# Mutating an antibody Fv against a DUF5983 family protein

The target is a DUF5983 family protein from Enterobacteriaceae.

Target sequence: MTCRFITPMLKCSLEHITKKDNDLLAMLCQSECESEWIYESEFGYIIDVDAVRYPVLMLKKHGLSREARWLIQYAIKQANISMIHVTQWGDRQEGIPTFDW

Starting Fv, numbered sequentially along each chain: VH: EVQLVQSGAEVKKPGESLKISCKGSGYSFTSYYIGWVRQMPGEGLEWLGIIYPADGQTKYSPSFQGQVTISVDKSINTAYLHWSSLKASDTAMYFCARYDTSYSRGGYEPKGFDPWGQGTLVTVSS VL: EIQMTQSPSTLSASVGDRVTITCRASQSVVFYLAWYQQKPGKAPKLLIYKASNLESGVPSRFSASGSGTEFTLTISGLQPDDFATYYCQQDMLLPFAFGQGTKVEIK

All structures and binding effects described here are computed predictions rather than measurements.

## Heavy-chain G106R

Does heavy-chain G106R enhance binding to the target? Yes, it is predicted to, and this candidate becomes the running best.

The CDR-H3 glycine has no steady contact, whereas arginine reaches target S35. That added reach may explain the gain, although heavy-chain Y108 stops packing against target E40.

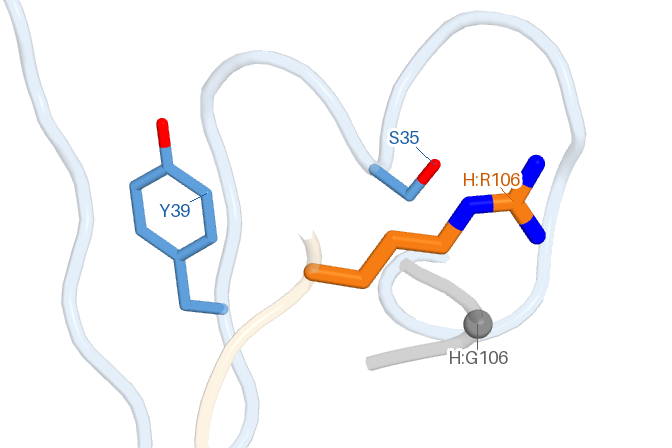
Heavy-chain G106R near target S35 and Y39, with the old binder laid onto the new pose (old side chain gray, new orange, target residues blue). These views use one predicted model apiece and draw its polar contacts as dashes; the discussion ignores those that don't recur across predictions.

## Heavy-chain Q57E and R106G, light-chain E55Q

Which binds more strongly, the running best or a candidate with heavy-chain Q57E and R106G and light-chain E55Q? The running best, by a wide predicted margin.

The candidate cannot be placed reliably on the target. It gives up the arginine touching target S35 and puts a charge where CDR-H2 meets target W89; either could hurt. Light-chain E55, in CDR-L2, had no steady contact to lose.

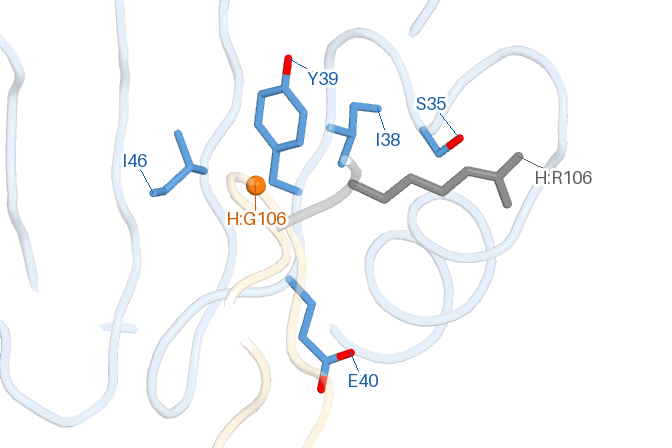
Heavy-chain R106G laid onto the earlier pose, near target S35, I38, Y39, E40 and I46.

## Heavy-chain Y33F, light-chain F31K and Y32A

Do heavy-chain Y33F and light-chain F31K and Y32A strengthen the binder's hold? No, predicted binding gets weaker.

In CDR-H1, phenylalanine still rests against target E42, F43 and W89, but lacks the hydroxyl that hydrogen-bonded to E42 and W89. In CDR-L1, replacing both rings gives up contact with target A26, M27 and Q30 and a hydrogen bond to target E40. Any of these losses could contribute.

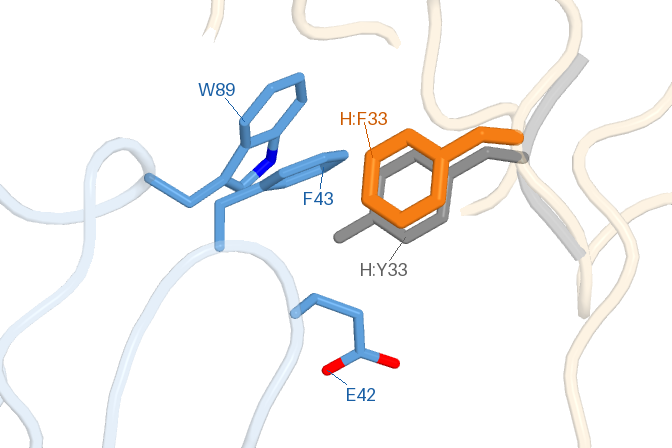
Heavy-chain Y33F beside target E42, F43 and W89.

## Heavy-chain Q57K, Y103L and Y108R

What do heavy-chain Q57K, Y103L and Y108R do to affinity? They lower it in the prediction.

In CDR-H3, L103 gains contact with target S41 and E42, and R108 hydrogen-bonds to the target's E42 backbone. However, heavy-chain K57 sits near the like charge of target K11, and heavy-chain Y33 and I50 lose interactions with target W89. These costs may outweigh the gains.

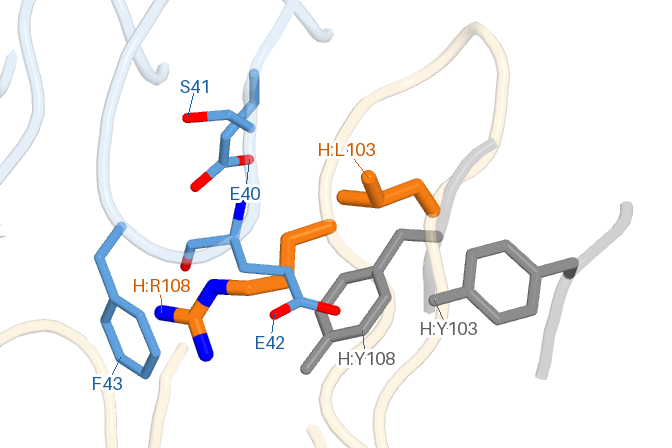
Heavy-chain Y108R and Y103L near target E40 to F43, with the old binder laid onto the new pose.

## Heavy-chain Y52R, light-chain K50W

Suppose someone swapped in heavy-chain Y52R and light-chain K50W. Would that be an upgrade? No, it is a large predicted downgrade.

In CDR-H2, tyrosine only grazed target E42; arginine forms a salt bridge with it but also approaches target K11. In CDR-L2, tryptophan lies against target Q30 and E40 but cannot replace lysine's salt bridge to E40. Repulsion and the lost charge pair are both plausible causes.

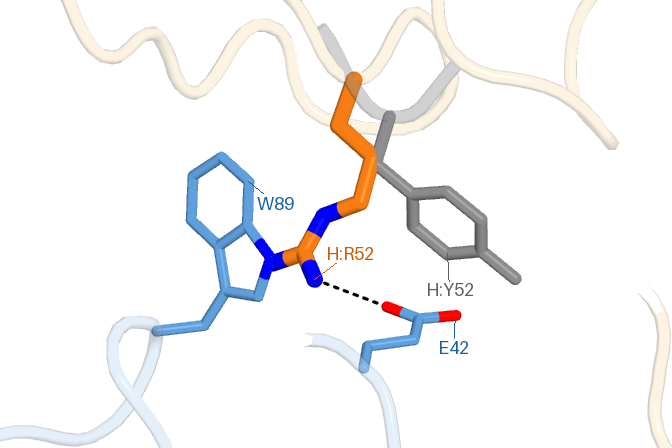
Heavy-chain Y52R beside target E42 and W89.

## Heavy-chain Y103N, light-chain Y32T

Does the candidate with heavy-chain Y103N and light-chain Y32T enhance binding? No, predicted binding falls sharply.

No dependable binding mode emerges. Heavy-chain Y103 only brushed target E42, while light-chain Y32 touched target A26 and hydrogen-bonded to E40. Threonine is probably too short to do both, making it the likelier culprit.

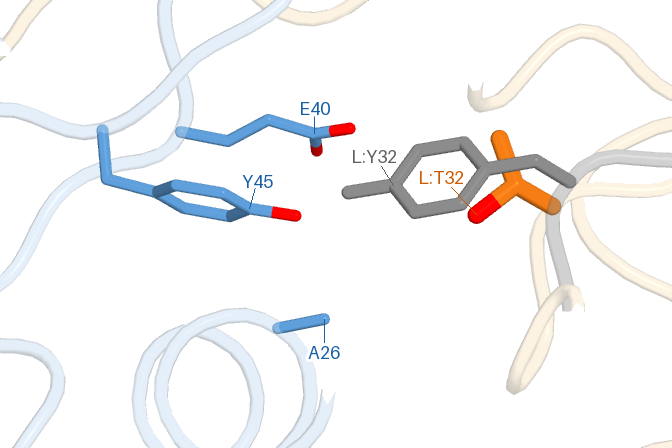
Light-chain Y32T with target A26, E40 and Y45.

## Heavy-chain Y108L

Rank heavy-chain Y108L against the running best: which binds more strongly? The running best is predicted to.

Leucine keeps the backbone hydrogen bond with target E40 but loses the ring's contact with target S41 and E42. Heavy-chain Y33 also loses its hydrogen bond to E42. A shorter, purely nonpolar side chain seems poorly suited to this polar patch.

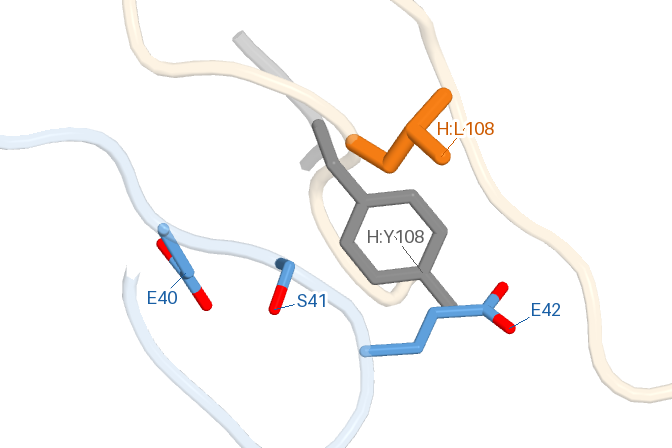
Heavy-chain Y108L beside target E40, S41 and E42.

## Heavy-chain R106G, light-chain L94F

Do heavy-chain R106G and light-chain L94F strengthen the hold on the target? No, modelled binding becomes much weaker.

The candidate's placement is uncertain. Glycine removes the side chain that touched target S35, undoing the earlier gain. Phenylalanine adds bulk where CDR-L3 meets target F43, Q88 and W89, but its own effect cannot be separated here.

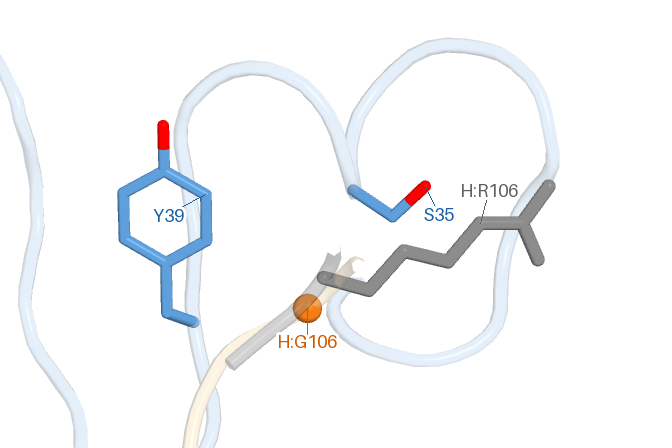
Heavy-chain R106G near target S35 and Y39.

## Light-chain V30L

What does light-chain V30L do to affinity? It lowers predicted affinity steeply.

Valine in CDR-L1 fits against D23, A26 and M27 on a target helix. With leucine, no trustworthy pose is found. Both residues are hydrophobic, so the extra length or different branching probably spoils a close fit.

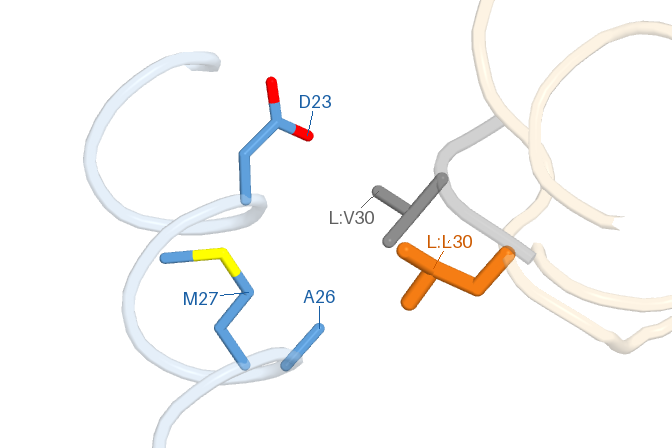
Light-chain V30L beside target D23, A26 and M27.

## Heavy-chain Y108R and P110R

Would swapping in heavy-chain Y108R and P110R be an upgrade? Yes, a predicted upgrade, and both mutations join the running best.

R108 keeps the backbone bond with target E40 and adds a salt bridge to target E42. Where proline merely touched E40, R110 forms a salt bridge and also hydrogen-bonds to the target's S41 and E42 backbone. Elsewhere in CDR-H3, R105 pairs with target E32 and R106 bonds to the backbone of target L28. Matching this acidic surface with positive charge likely drives the gain.

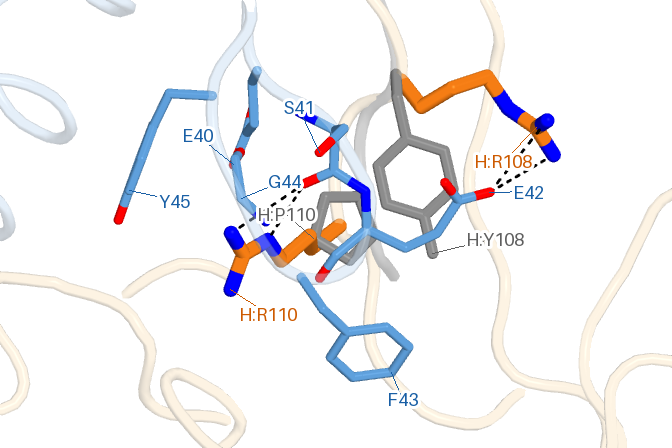
Heavy-chain P110R and Y108R along target E40 to Y45.

## Light-chain S28R and K50Q

Does the candidate with light-chain S28R and K50Q enhance binding? No, it greatly reduces predicted binding.

R28 in CDR-L1 keeps its backbone bond to target K19 and gains a salt bridge with target D23. But Q50 only skims target E40, losing lysine's salt bridge, and heavy-chain R105 parts from target E32. The new charge pair apparently cannot compensate.

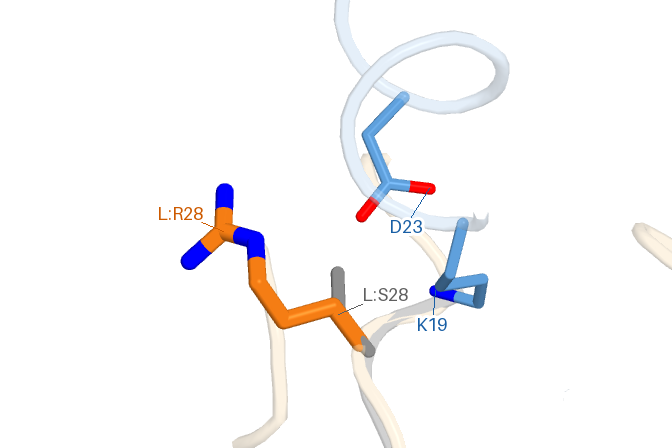
Light-chain S28R beside target K19 and D23.

## Heavy-chain Q57E and R106N, light-chain L94F

Which ranks higher, the running best or a candidate with heavy-chain Q57E and R106N and light-chain L94F? The running best has the stronger predicted binding.

Heavy-chain R106 now hydrogen-bonds to the backbone of target L28, C29, S31, S35 and I38. The shorter asparagine loses this network, and the heavy-chain R105 bridge to target E32 goes too, which may explain the drop. Heavy-chain E57 still touches target W89, while light-chain F94 adds packing against target Q88.

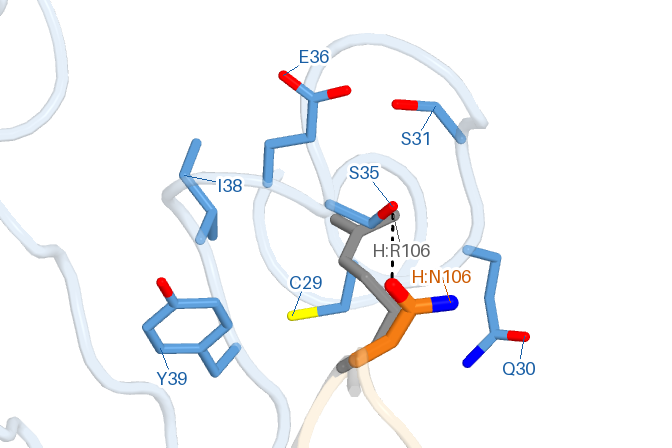
Heavy-chain R106N near target C29, Q30, S31, S35, E36, I38 and Y39.

## Heavy-chain R106N and R108Y, light-chain L94F

Do heavy-chain R106N and R108Y and light-chain L94F strengthen binding? No, predicted binding stays roughly where it was, and the running best stands.

The heavy-chain R106 network disappears again, and Y108 trades the salt bridge with target E42 for ring contact with S41 and E42. Meanwhile, light-chain F94 rests against target Q88, and heavy-chain Y33 regains its bond to E42. These gains may offset the losses, so neither arginine looks indispensable.

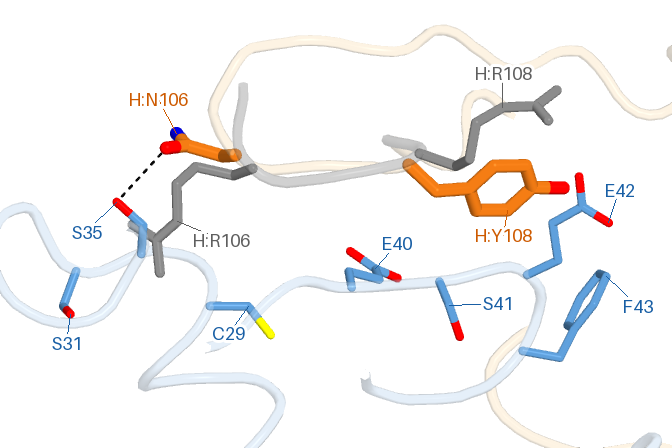
Heavy-chain R106N and R108Y near target C29, S31, S35 and E40 to F43.

## Heavy-chain G107S, R108Y and R110Y

What do heavy-chain G107S, R108Y and R110Y do to affinity? They lower it greatly in the model.

In CDR-H3, serine touches target E40 more fully than glycine did, and Y110 hydrogen-bonds to the target's S41 and F43 backbone. Yet the arginines' salt bridges to target E40 and E42 vanish, along with position 108's backbone bond to E40. Neutral contacts seem a poor substitute.

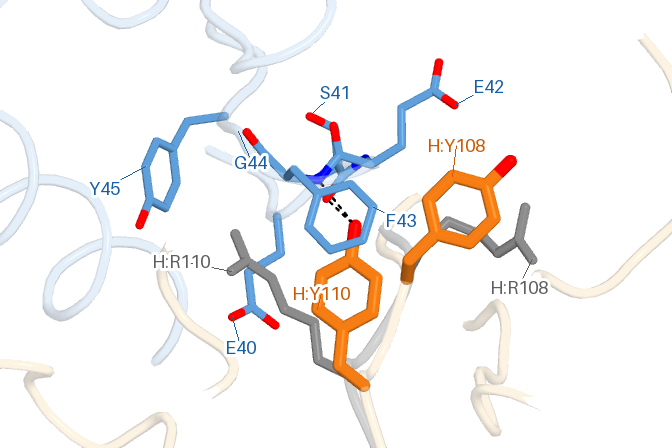
Heavy-chain R110Y and R108Y along target E40 to Y45.

## Heavy-chain D100N and Y103I, light-chain L94F

Suppose someone swapped in heavy-chain D100N and Y103I and light-chain L94F. Is that an upgrade? Yes, predicted binding improves, and all three mutations are carried forward.

Neither CDR-H3 position has a steady contact before or after, though D100N removes a negative charge from a loop facing acidic residues. Light-chain F94 keeps leucine's contacts with target F43 and W89 and adds packing against Q88. Heavy-chain Y33 regains its bond to target E42, while heavy-chain R110 exchanges its S41 and E42 contacts for target F43. No single mutation can be credited.

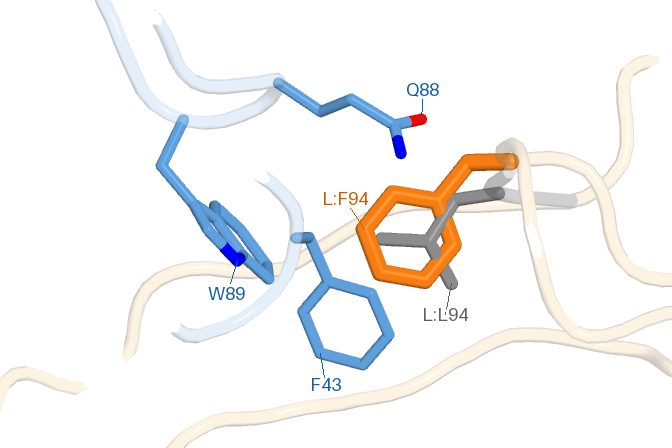
Light-chain L94F beside target F43, Q88 and W89.

## Heavy-chain R110G, light-chain Y32E and L93F

Does the candidate with heavy-chain R110G and light-chain Y32E and L93F enhance binding? No, predicted binding drops heavily.

The model finds no convincing placement. Glycine removes a salt bridge to target E40, and glutamate replaces a hydrogen-bonding tyrosine with a charge that could repel E40. Phenylalanine may also crowd the spot where CDR-L3 meets target Q88 and W101.

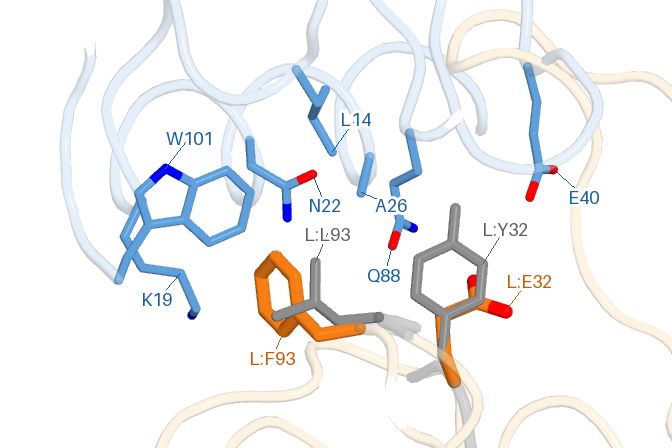
Light-chain L93F and Y32E laid onto the earlier pose, near target L14, K19, N22, A26, E40, Q88 and W101.

## Heavy-chain R106S, R108Y and R110P

Rank heavy-chain R106S, R108Y and R110P against the running best: which binds more strongly? The running best, by far, according to the prediction.

Positions 106 and 108 keep their backbone bonds with target E40, but serine loses arginine's wider network, and the CDR-H3 salt bridges to target E32, E40 and E42 all disappear. Replacing R106 and R108 was tolerated in one earlier candidate, so losing R110 as well may tip the balance.

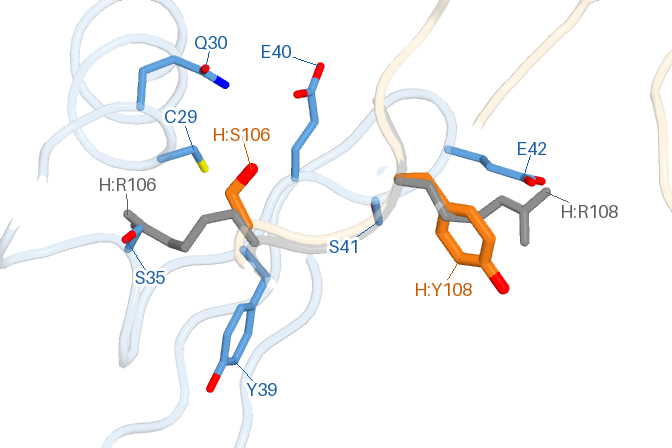
Heavy-chain R106S and R108Y near target C29, Q30, S35 and Y39 to E42.

## What this target wants from a binder

The overall best carries heavy-chain D100N, Y103I, G106R, Y108R and P110R and light-chain L94F. Its interface is confidently modelled, and its predicted binding is far better than the starting design's.

Final sequence: VH: EVQLVQSGAEVKKPGESLKISCKGSGYSFTSYYIGWVRQMPGEGLEWLGIIYPADGQTKYSPSFQGQVTISVDKSINTAYLHWSSLKASDTAMYFCARYNTSISRRGRERKGFDPWGQGTLVTVSS VL: EIQMTQSPSTLSASVGDRVTITCRASQSVVFYLAWYQQKPGKAPKLLIYKASNLESGVPSRFSASGSGTEFTLTISGLQPDDFATYYCQQDMLFPFAFGQGTKVEIK

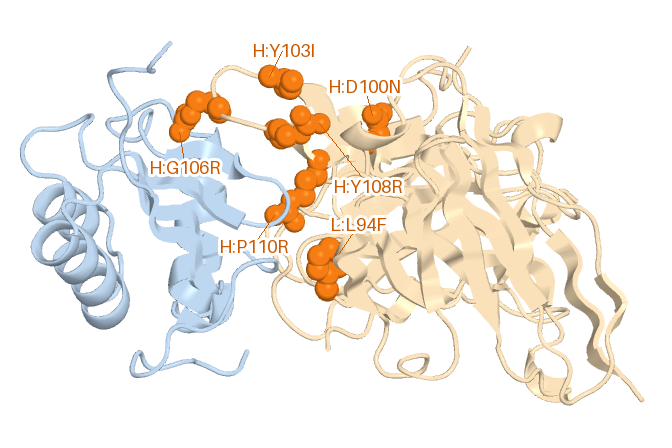
The final complex, with the target pale blue, the binder pale orange and side chains that differ from the start as orange spheres.

The predictions favor long, positive side chains in CDR-H3. Heavy-chain R105, R108 and R110 pair with target E32, E42 and E40, respectively, while R106 bonds to the target's backbone. Every candidate replacing R110 fares far worse, though each carries other mutations. Heavy-chain position 108 accommodates arginine or tyrosine, while leucine is disfavored.

Around target F43, Q88 and W89, the predictions favor aromatic and hydrophobic contact from heavy-chain Y33 and I50 and light-chain F94 and F96, with Y33's hydroxyl adding hydrogen bonds. Along the target helix bearing A26, they favor compact light-chain V30 beside the rings of F31 and Y32.

They argue against leucine at light-chain position 30. Less directly, since these mutations came in combinations, they also argue against replacing light-chain Y32 or K50 and against adding positive charge at heavy-chain positions 52 or 57, near target K11.